Side-chain swaps in a nanobody against muconolactone delta-isomerase

The surface this nanobody covered on muconolactone delta-isomerase, from a Terrabacteria group organism, was mostly helical. Two helical stretches and the neighbouring loops presented several glutamates, an arginine and a patch of aliphatic side chains.

Target sequence: MEFLVRSENNLPRDTPEHVQRQLRAEERQRAQELREAGILRRLWRVPGRNAAIGLYEAADATELHTALTSLPMWTWMDISIEPLATHPQEMPPS

Starting nanobody (VHH): DVQLVESGGGLVQPGGSLRLSCAASGFTFRKYDMGWFRQAPGKEREFIGAISPNGDNTYYAVSEKGRFTISRDNSKNTLYLQMNSLRPEDTAVYYCAALFAIPRGGELIIKIYYWGQGTLVTVSS

All structures and changes in binding described here came from computation, not from measurement. Numbering runs sequentially along each chain, without an antibody scheme. A script chose the swaps, and each candidate was built on the running best and compared with it.

The first candidate was Lys31Leu + Asn57His. In CDR1, Lys31 hydrogen-bonded to the target's Gln29, while Asn57 in CDR2 only grazed target Thr66 and Thr69. The pair was predicted to weaken binding and was dropped. No reliable pose emerged, so the lost hydrogen bond was only a possible cause, and neither swap could be singled out.

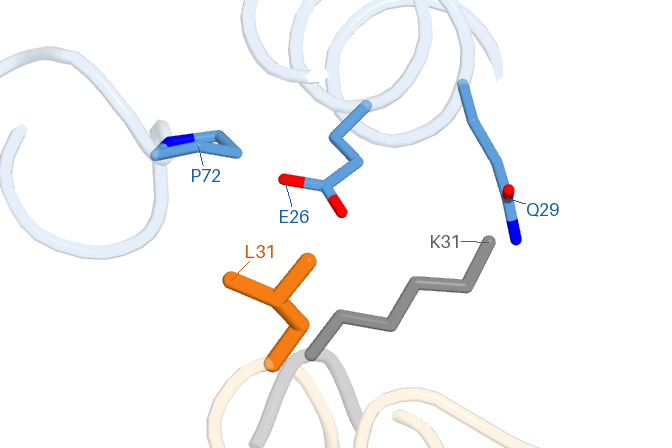
Lys31Leu near target Glu26, Gln29 and Pro72, with the old side chain in gray, the new one in orange and target residues in blue. The close-ups each come from a single predicted structure, whose polar contacts are dashed; the discussion ignores those that don't recur across predictions.

Arg30Leu + Tyr32Arg changed CDR1, where the binder's Arg30 formed a salt bridge with target Glu26 and Tyr32 had no lasting contact. The modelled interaction got much stronger, and this became the running best. Leu30 made no consistent contact, but Arg32 paired with target Glu33, despite lying near the target's own Arg30. Binder Asp33 also ended up close to the like-charged Glu33. The new salt bridge plausibly outweighed these repulsions, although the swaps were not tested apart.

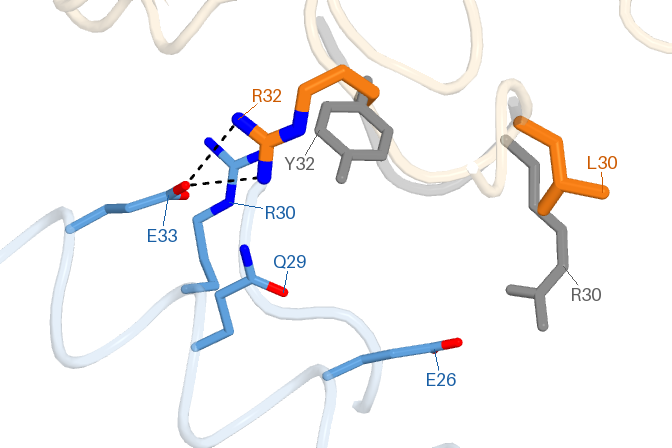
Arg30Leu + Tyr32Arg with target Glu26, Gln29, Arg30 and Glu33.

Next came Asp33Leu + Arg104Tyr. Binder Asp33 formed a salt bridge with target Arg30. Arg104, in CDR3, hydrogen-bonded to the backbone of target Ala37 and Gly38 and lay against Gly38 and Ile39. This candidate was predicted to bind far worse. It could not be placed with confidence, perhaps because both loops had given up a polar anchor.

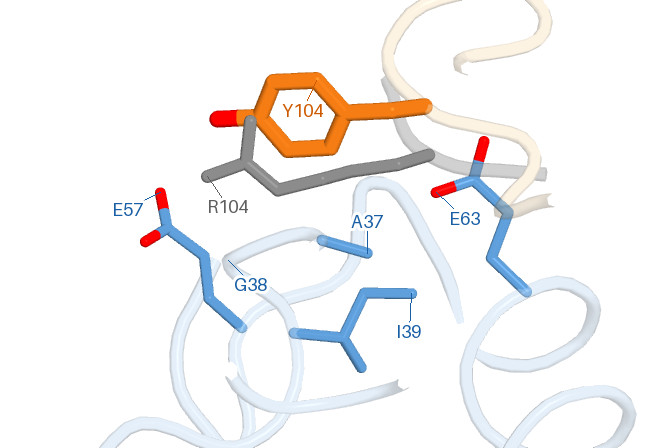
Arg104Tyr laid onto the earlier design's pose, near target Ala37, Gly38 and Ile39.

In Ile102Gln + Gly105Arg, both swaps fell in CDR3. Ile102 rested on target Leu34, Ile39 and Thr66, and the Gly105 backbone hydrogen-bonded to target Glu63. The combination was predicted to be deleterious. Gln102 touched target Leu34, Ile39 and Ala67 and bonded to the Thr66 backbone, while Arg105 kept the Glu63 bond and added a salt bridge to target Glu57. Burying a polar amide among aliphatic groups may have cost more than these contacts returned.

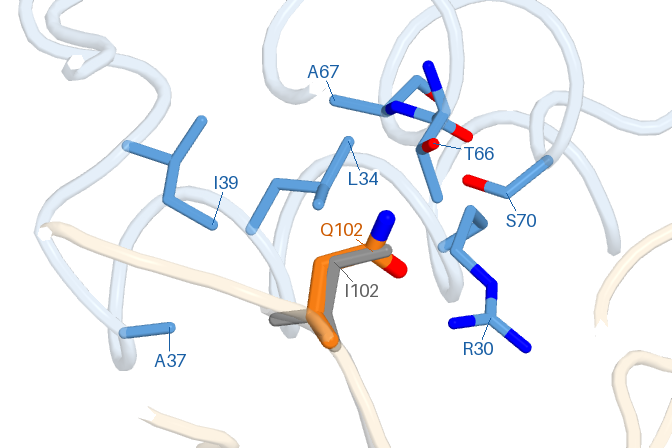
Ile102Gln among target Leu34, Ile39, Thr66 and Ala67.

Ile102Asp + Gly105His replaced the same isoleucine on the aliphatic patch and the same glycine beside target Glu63. Predicted binding fell steeply, and no trustworthy pose was found. A carboxylate is costly to strip of water, which made Asp102 a reasonable suspect, though the histidine could have contributed.

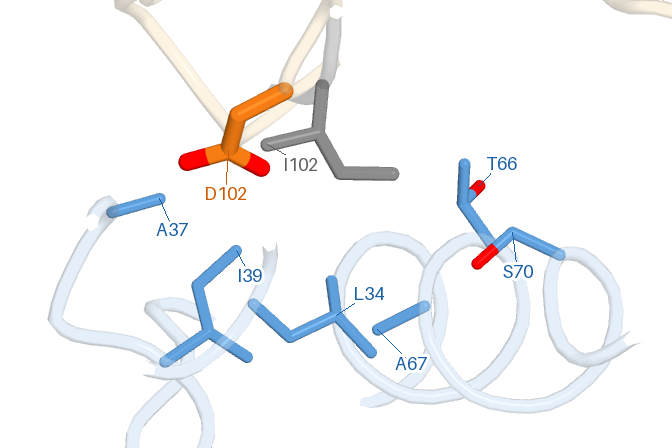
Ile102Asp laid onto the earlier design's pose, with target Leu34, Ile39 and Thr66.

Ile102Leu + Lys111Arg exchanged the isoleucine on target Leu34, Ile39 and Thr66 for its isomer, and altered a CDR3 lysine that paired with target Glu36. Together they were predicted to diminish binding greatly. Arg111 kept the salt bridge, but Leu102 touched Leu34 and Ala67, leaving Ile39 and Thr66. Binder Gly106 lost its backbone bond to target Glu63, and Arg104 gained a bond to the backbone of target Glu57. Different branching at 102 may have shifted how the loop sat.

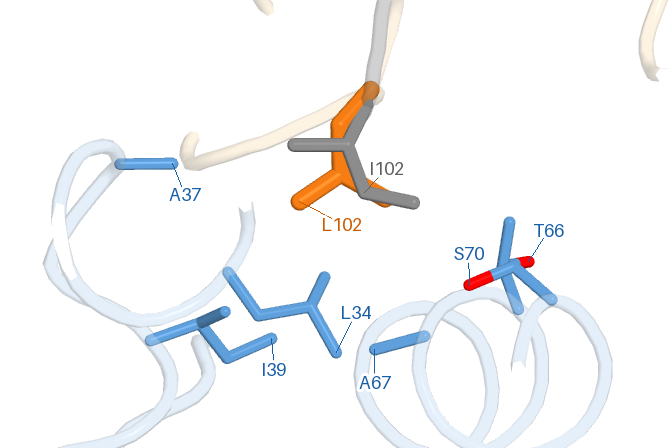
Ile102Leu beside target Leu34, Ile39, Thr66 and Ala67.

Arg104Glu reversed the charge of the binder residue that held the backbone of target Ala37 and Gly38. On its own, it was predicted to be strongly deleterious. There was no dependable pose to inspect, but a glutamate side chain cannot donate hydrogen bonds to backbone carbonyls, and the nearby target Glu57 and Glu63 would probably repel it.

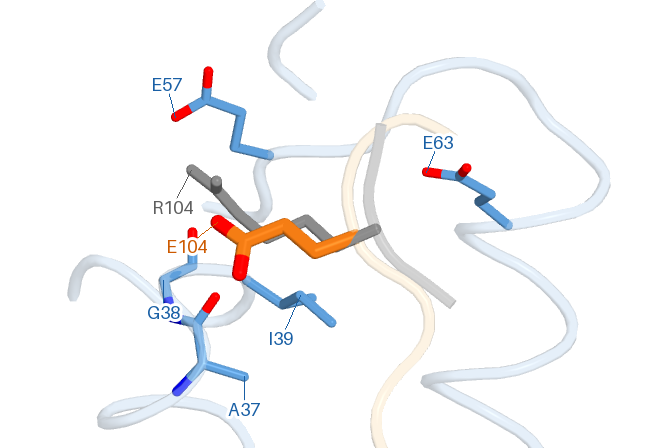
Arg104Glu laid onto the earlier design's pose, with target Ala37, Gly38, Glu57 and Glu63.

Ile102Val trimmed one carbon from the side chain lying on target Leu34, Ile39 and Thr66. The modelled interaction got weaker. Of those residues, valine reached only Ile39. Since it is also hydrophobic and beta-branched, the likely problem was that it was too short to span the patch.

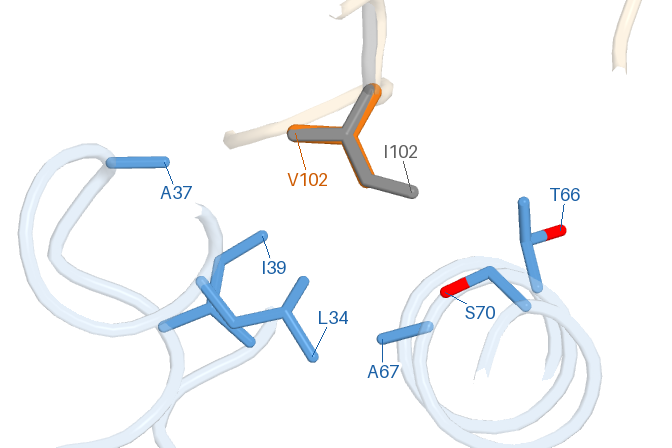
Ile102Val with target Leu34, Ile39 and Thr66.

Gly105Met added a side chain where the binder had offered only a backbone bond to target Glu63. The swap was predicted to be neutral and was not kept. Met105 preserved that bond and lay across target Glu57, Ala58 and Ala59. There appeared to be room here, but filling it brought no clear benefit.

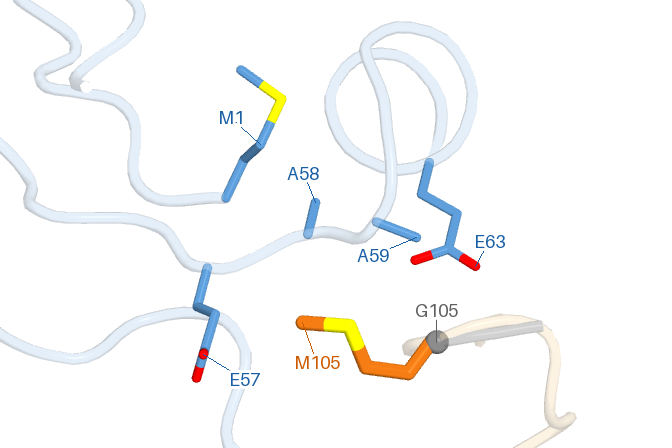
Gly105Met near target Glu57, Ala58, Ala59 and Glu63.

Lys111Arg was then tried alone, at the salt bridge with target Glu36. Predicted binding was essentially unchanged, and the lysine stayed. Arginine formed the same bridge, suggesting that either cation would serve. This also pointed to the leucine as the main liability in Ile102Leu + Lys111Arg.

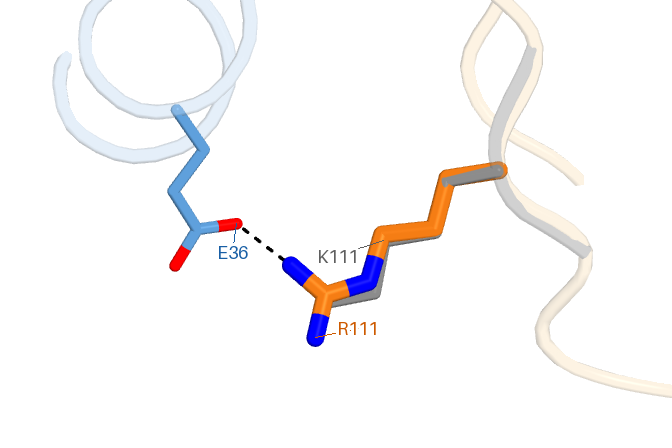
Lys111Arg opposite target Glu36.

Phe100Arg + Gly105Ala replaced a CDR3 ring that sat against target Arg30, Glu33 and Ala37, along with the glycine bonded to target Glu63. The candidate was predicted to bind much worse, and its placement was uncertain. Because position 105 had accepted methionine, Arg100 was the likelier cause, removing aromatic packing and putting a positive charge near target Arg30.

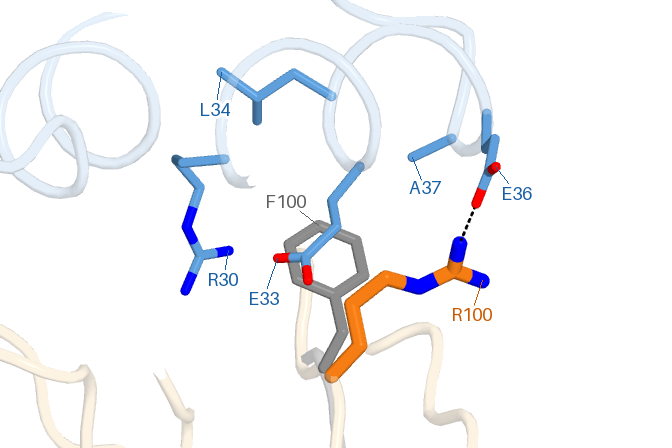
Phe100Arg with target Arg30, Glu33, Leu34 and Ala37.

Pro53Arg + Phe100Met involved the same ring on the target helix and a CDR2 proline that just brushed target Arg30. These swaps were predicted to weaken binding. Arg53 reached target Pro72 and bonded to the Ser70 backbone, but sat close to the positive Arg30. Met100 touched only target Glu33. Binder Ile102 moved from target Ile39 and Thr66 to Glu33 and Ala37, and Gly106 let go of target Glu63, so the ring may have helped hold CDR3 in position.

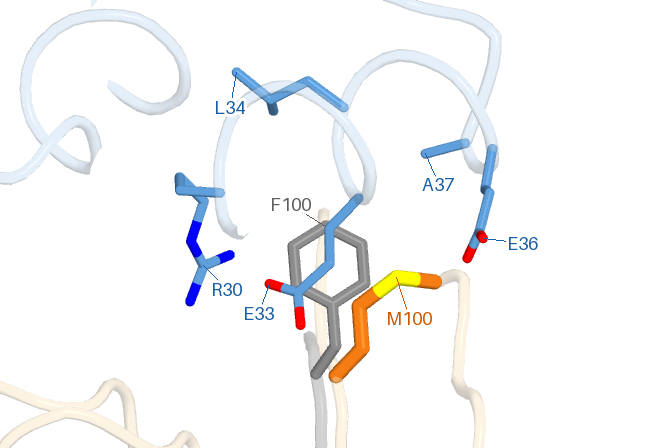
Phe100Met beside target Arg30, Glu33 and Ala37.

Lys31Phe + Leu99Ala followed. In the running best, Lys31 lay against target Glu26 and formed a salt bridge with it, while Leu99 in CDR3 had no persistent target contact. The pair was predicted to boost binding and was carried forward. Phe31 nestled against target Leu23, Glu26 and Pro72, and binder Thr28 gained hydrogen bonds to target Gln22 and Glu26. A broad ring may suit this spot in a way the earlier leucine did not, but each came with a second swap. Ala99 made no steady contact either, though it could have acted through loop shape.

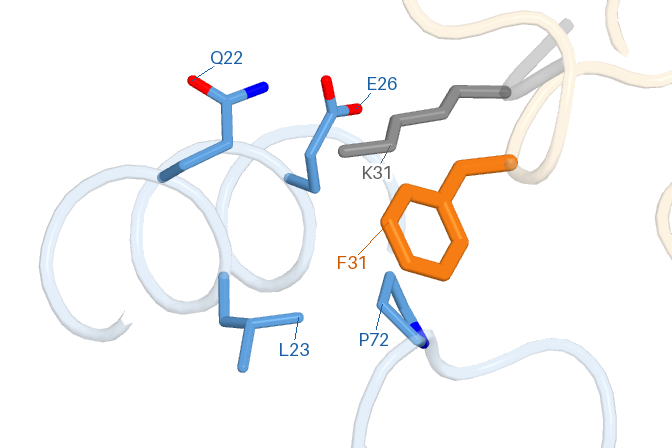
Lys31Phe among target Gln22, Leu23, Glu26 and Pro72.

Ile102Tyr + Arg104His changed the isoleucine on the aliphatic patch and the arginine on the target's Ala37 and Gly38 backbone, which by now also paired with target Glu57. The modelled interaction became weaker. Tyr102 kept the old packing partners and added target Glu63 and Ala67, bonding to the Glu63 backbone. His104 touched target Ile39 and Glu57 and bonded to Glu63. However, the arginine's backbone bonds and salt bridge were gone, as was the link from Gly106 to Glu63, and the new contacts apparently did not make up for them.

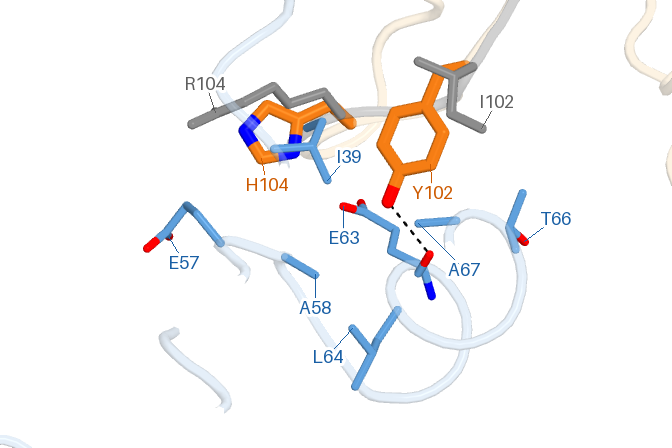
Ile102Tyr + Arg104His with target Ile39, Glu57, Glu63, Thr66 and Ala67.

Asp33Gln removed the binder charge that paired with target Arg30. It was predicted to diminish binding. Gln33 merely skimmed target Ser70, and the surrounding contacts rearranged. Binder Arg32 switched from target Glu33 to Glu26, Thr28 lost its bond to Glu26, Phe31 traded target Pro72 for Gln22, and Ser52 met target Thr69. The aspartate's salt bridge may therefore have kept CDR1 aligned along the helix.

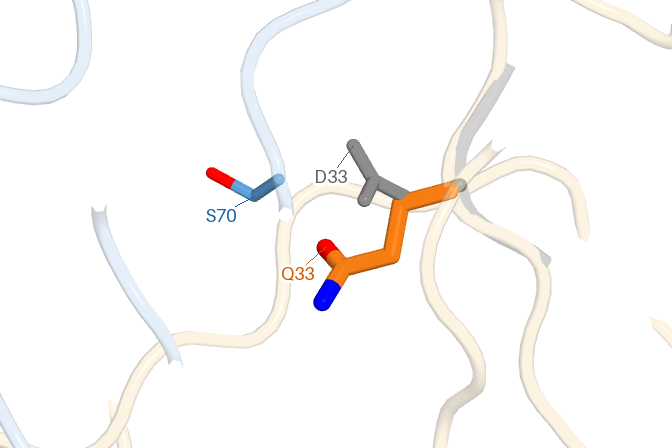
Asp33Gln near target Ser70, with the old binder laid onto the new pose.

Phe100Asn + Ile109Leu returned to CDR3, where Phe100 covered target Arg30, Glu33, Leu34 and Ala37, and Ile109 leaned on Ala37. This candidate was predicted to bind far worse. Leu109 still met target Ala37, but Asn100 reached only Glu33. As with methionine at 100, binder Ile102 slid from target Ile39 and Thr66 to Glu33 and Ala37, and Gly106 lost its bond to target Glu63, which now paired with binder Arg104. The repeated pattern suggested that losing the ring unseated the loop, although a role for Leu109 could not be excluded.

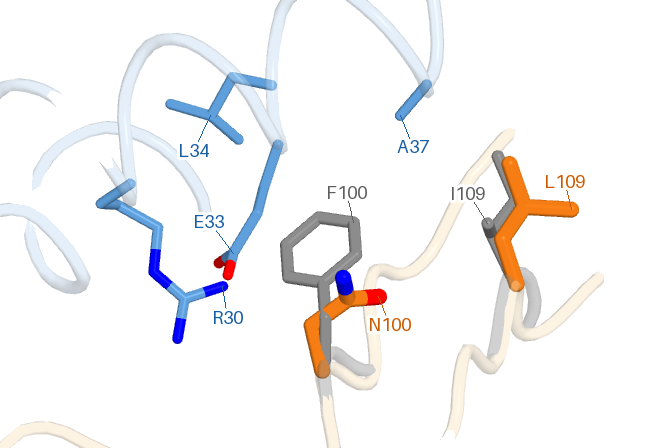
Phe100Asn + Ile109Leu with target Arg30, Glu33, Leu34 and Ala37.

Pro53Ala changed only the CDR2 proline at the fringe of target Arg30. The swap was predicted to be beneficial and joined the running best. Ala53 had no stable target contact, and binder Arg104 lost its salt bridge to target Glu57, so the contacts did not explain the gain. A more relaxed CDR2 backbone was one possibility.

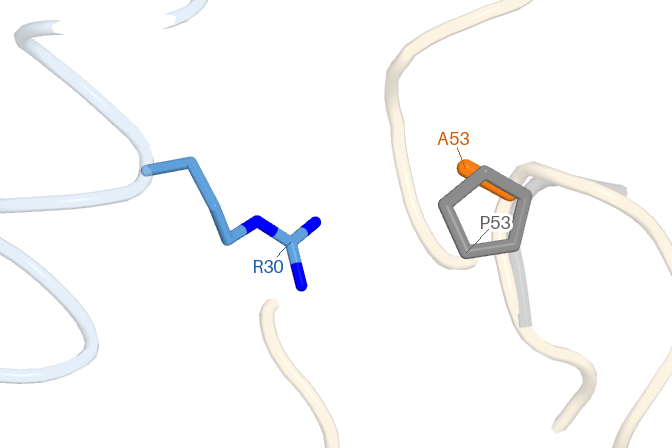
Pro53Ala near target Arg30.

Asp33Tyr put an aromatic ring in place of the binder carboxylate that paired with target Arg30. The modelled interaction got much weaker, and no convincing pose emerged. Like glutamine, tyrosine could not form the salt bridge, and its extra bulk may explain the larger penalty.

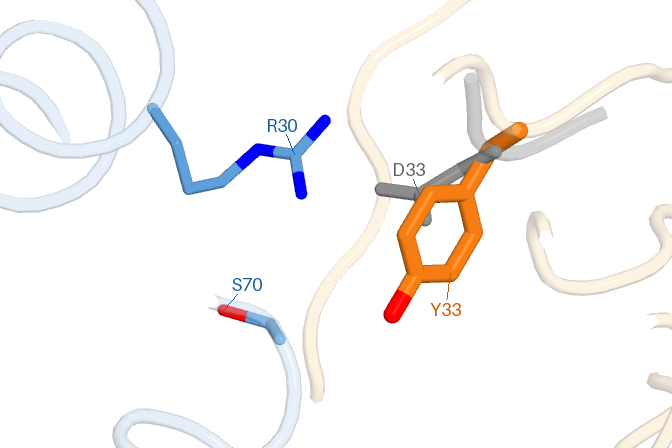
Asp33Tyr with target Arg30 and Ser70.

Arg104Tyr + Ile109Leu altered two CDR3 residues around the end of a target helix. Arg104 bonded to the backbone of target Ala37 and Gly38 and rested on Gly38 and Ile39, while Ile109 touched Ala37. The pair was predicted to be strongly deleterious. With no reliable pose, the cause stayed uncertain, but losing the arginine's hydrogen bonds would fit the poor showing of every other candidate that replaced it.

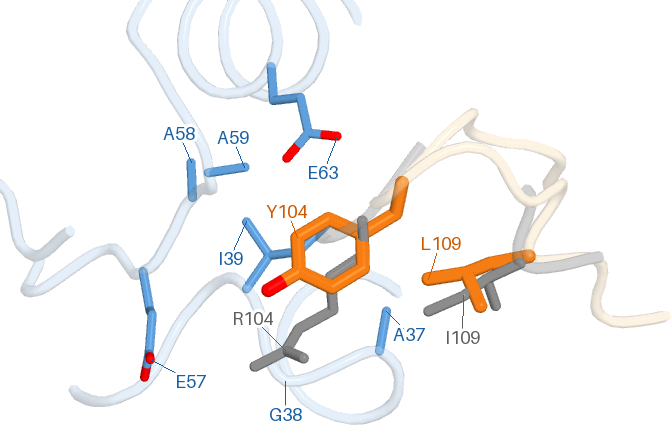
Arg104Tyr + Ile109Leu near target Ala37, Gly38, Ile39 and Glu63.

The best design overall carried Arg30Leu + Lys31Phe + Tyr32Arg + Pro53Ala + Leu99Ala. It was predicted to bind far better than the starting nanobody, and its interface was modelled with confidence.

Final nanobody: DVQLVESGGGLVQPGGSLRLSCAASGFTFLFRDMGWFRQAPGKEREFIGAISANGDNTYYAVSEKGRFTISRDNSKNTLYLQMNSLRPEDTAVYYCAAAFAIPRGGELIIKIYYWGQGTLVTVSS

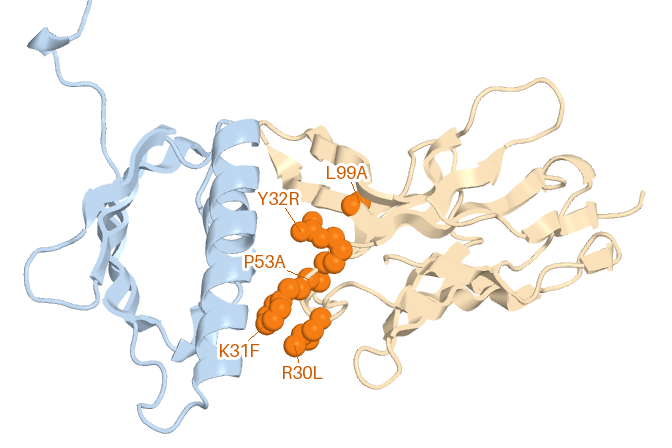
The whole final complex, with the target in pale blue, the binder in pale orange and the side chains that differ from the start as orange spheres.

For this target, the predictions favored a CDR3 with an aromatic ring at 100 against the helix and isoleucine at 102 across target Leu34, Ile39 and Thr66. Shape seemed to matter at 102, since even valine and leucine fell short. Arginine was preferred at 104, where it bonded to the backbone of target Ala37 and Gly38, while the binder backbone at 105 and 106 held target Glu63. Position 105 tolerated methionine, and either lysine or arginine at 111 served for target Glu36.

In CDR1, the predictions favored complementary charges, with Asp33 facing target Arg30 and Arg32 facing target Glu33, plus a phenylalanine at 31 against target Leu23 and Pro72. The residues at 31 and 32 each arrived with a second swap, so their individual worth was less certain. Alanine did better than proline at 53, for no evident contact reason. The changes to avoid, going by the predictions, were removing the charge at 33, giving up the ring at 100, making 102 polar or differently shaped, and replacing the arginine at 104.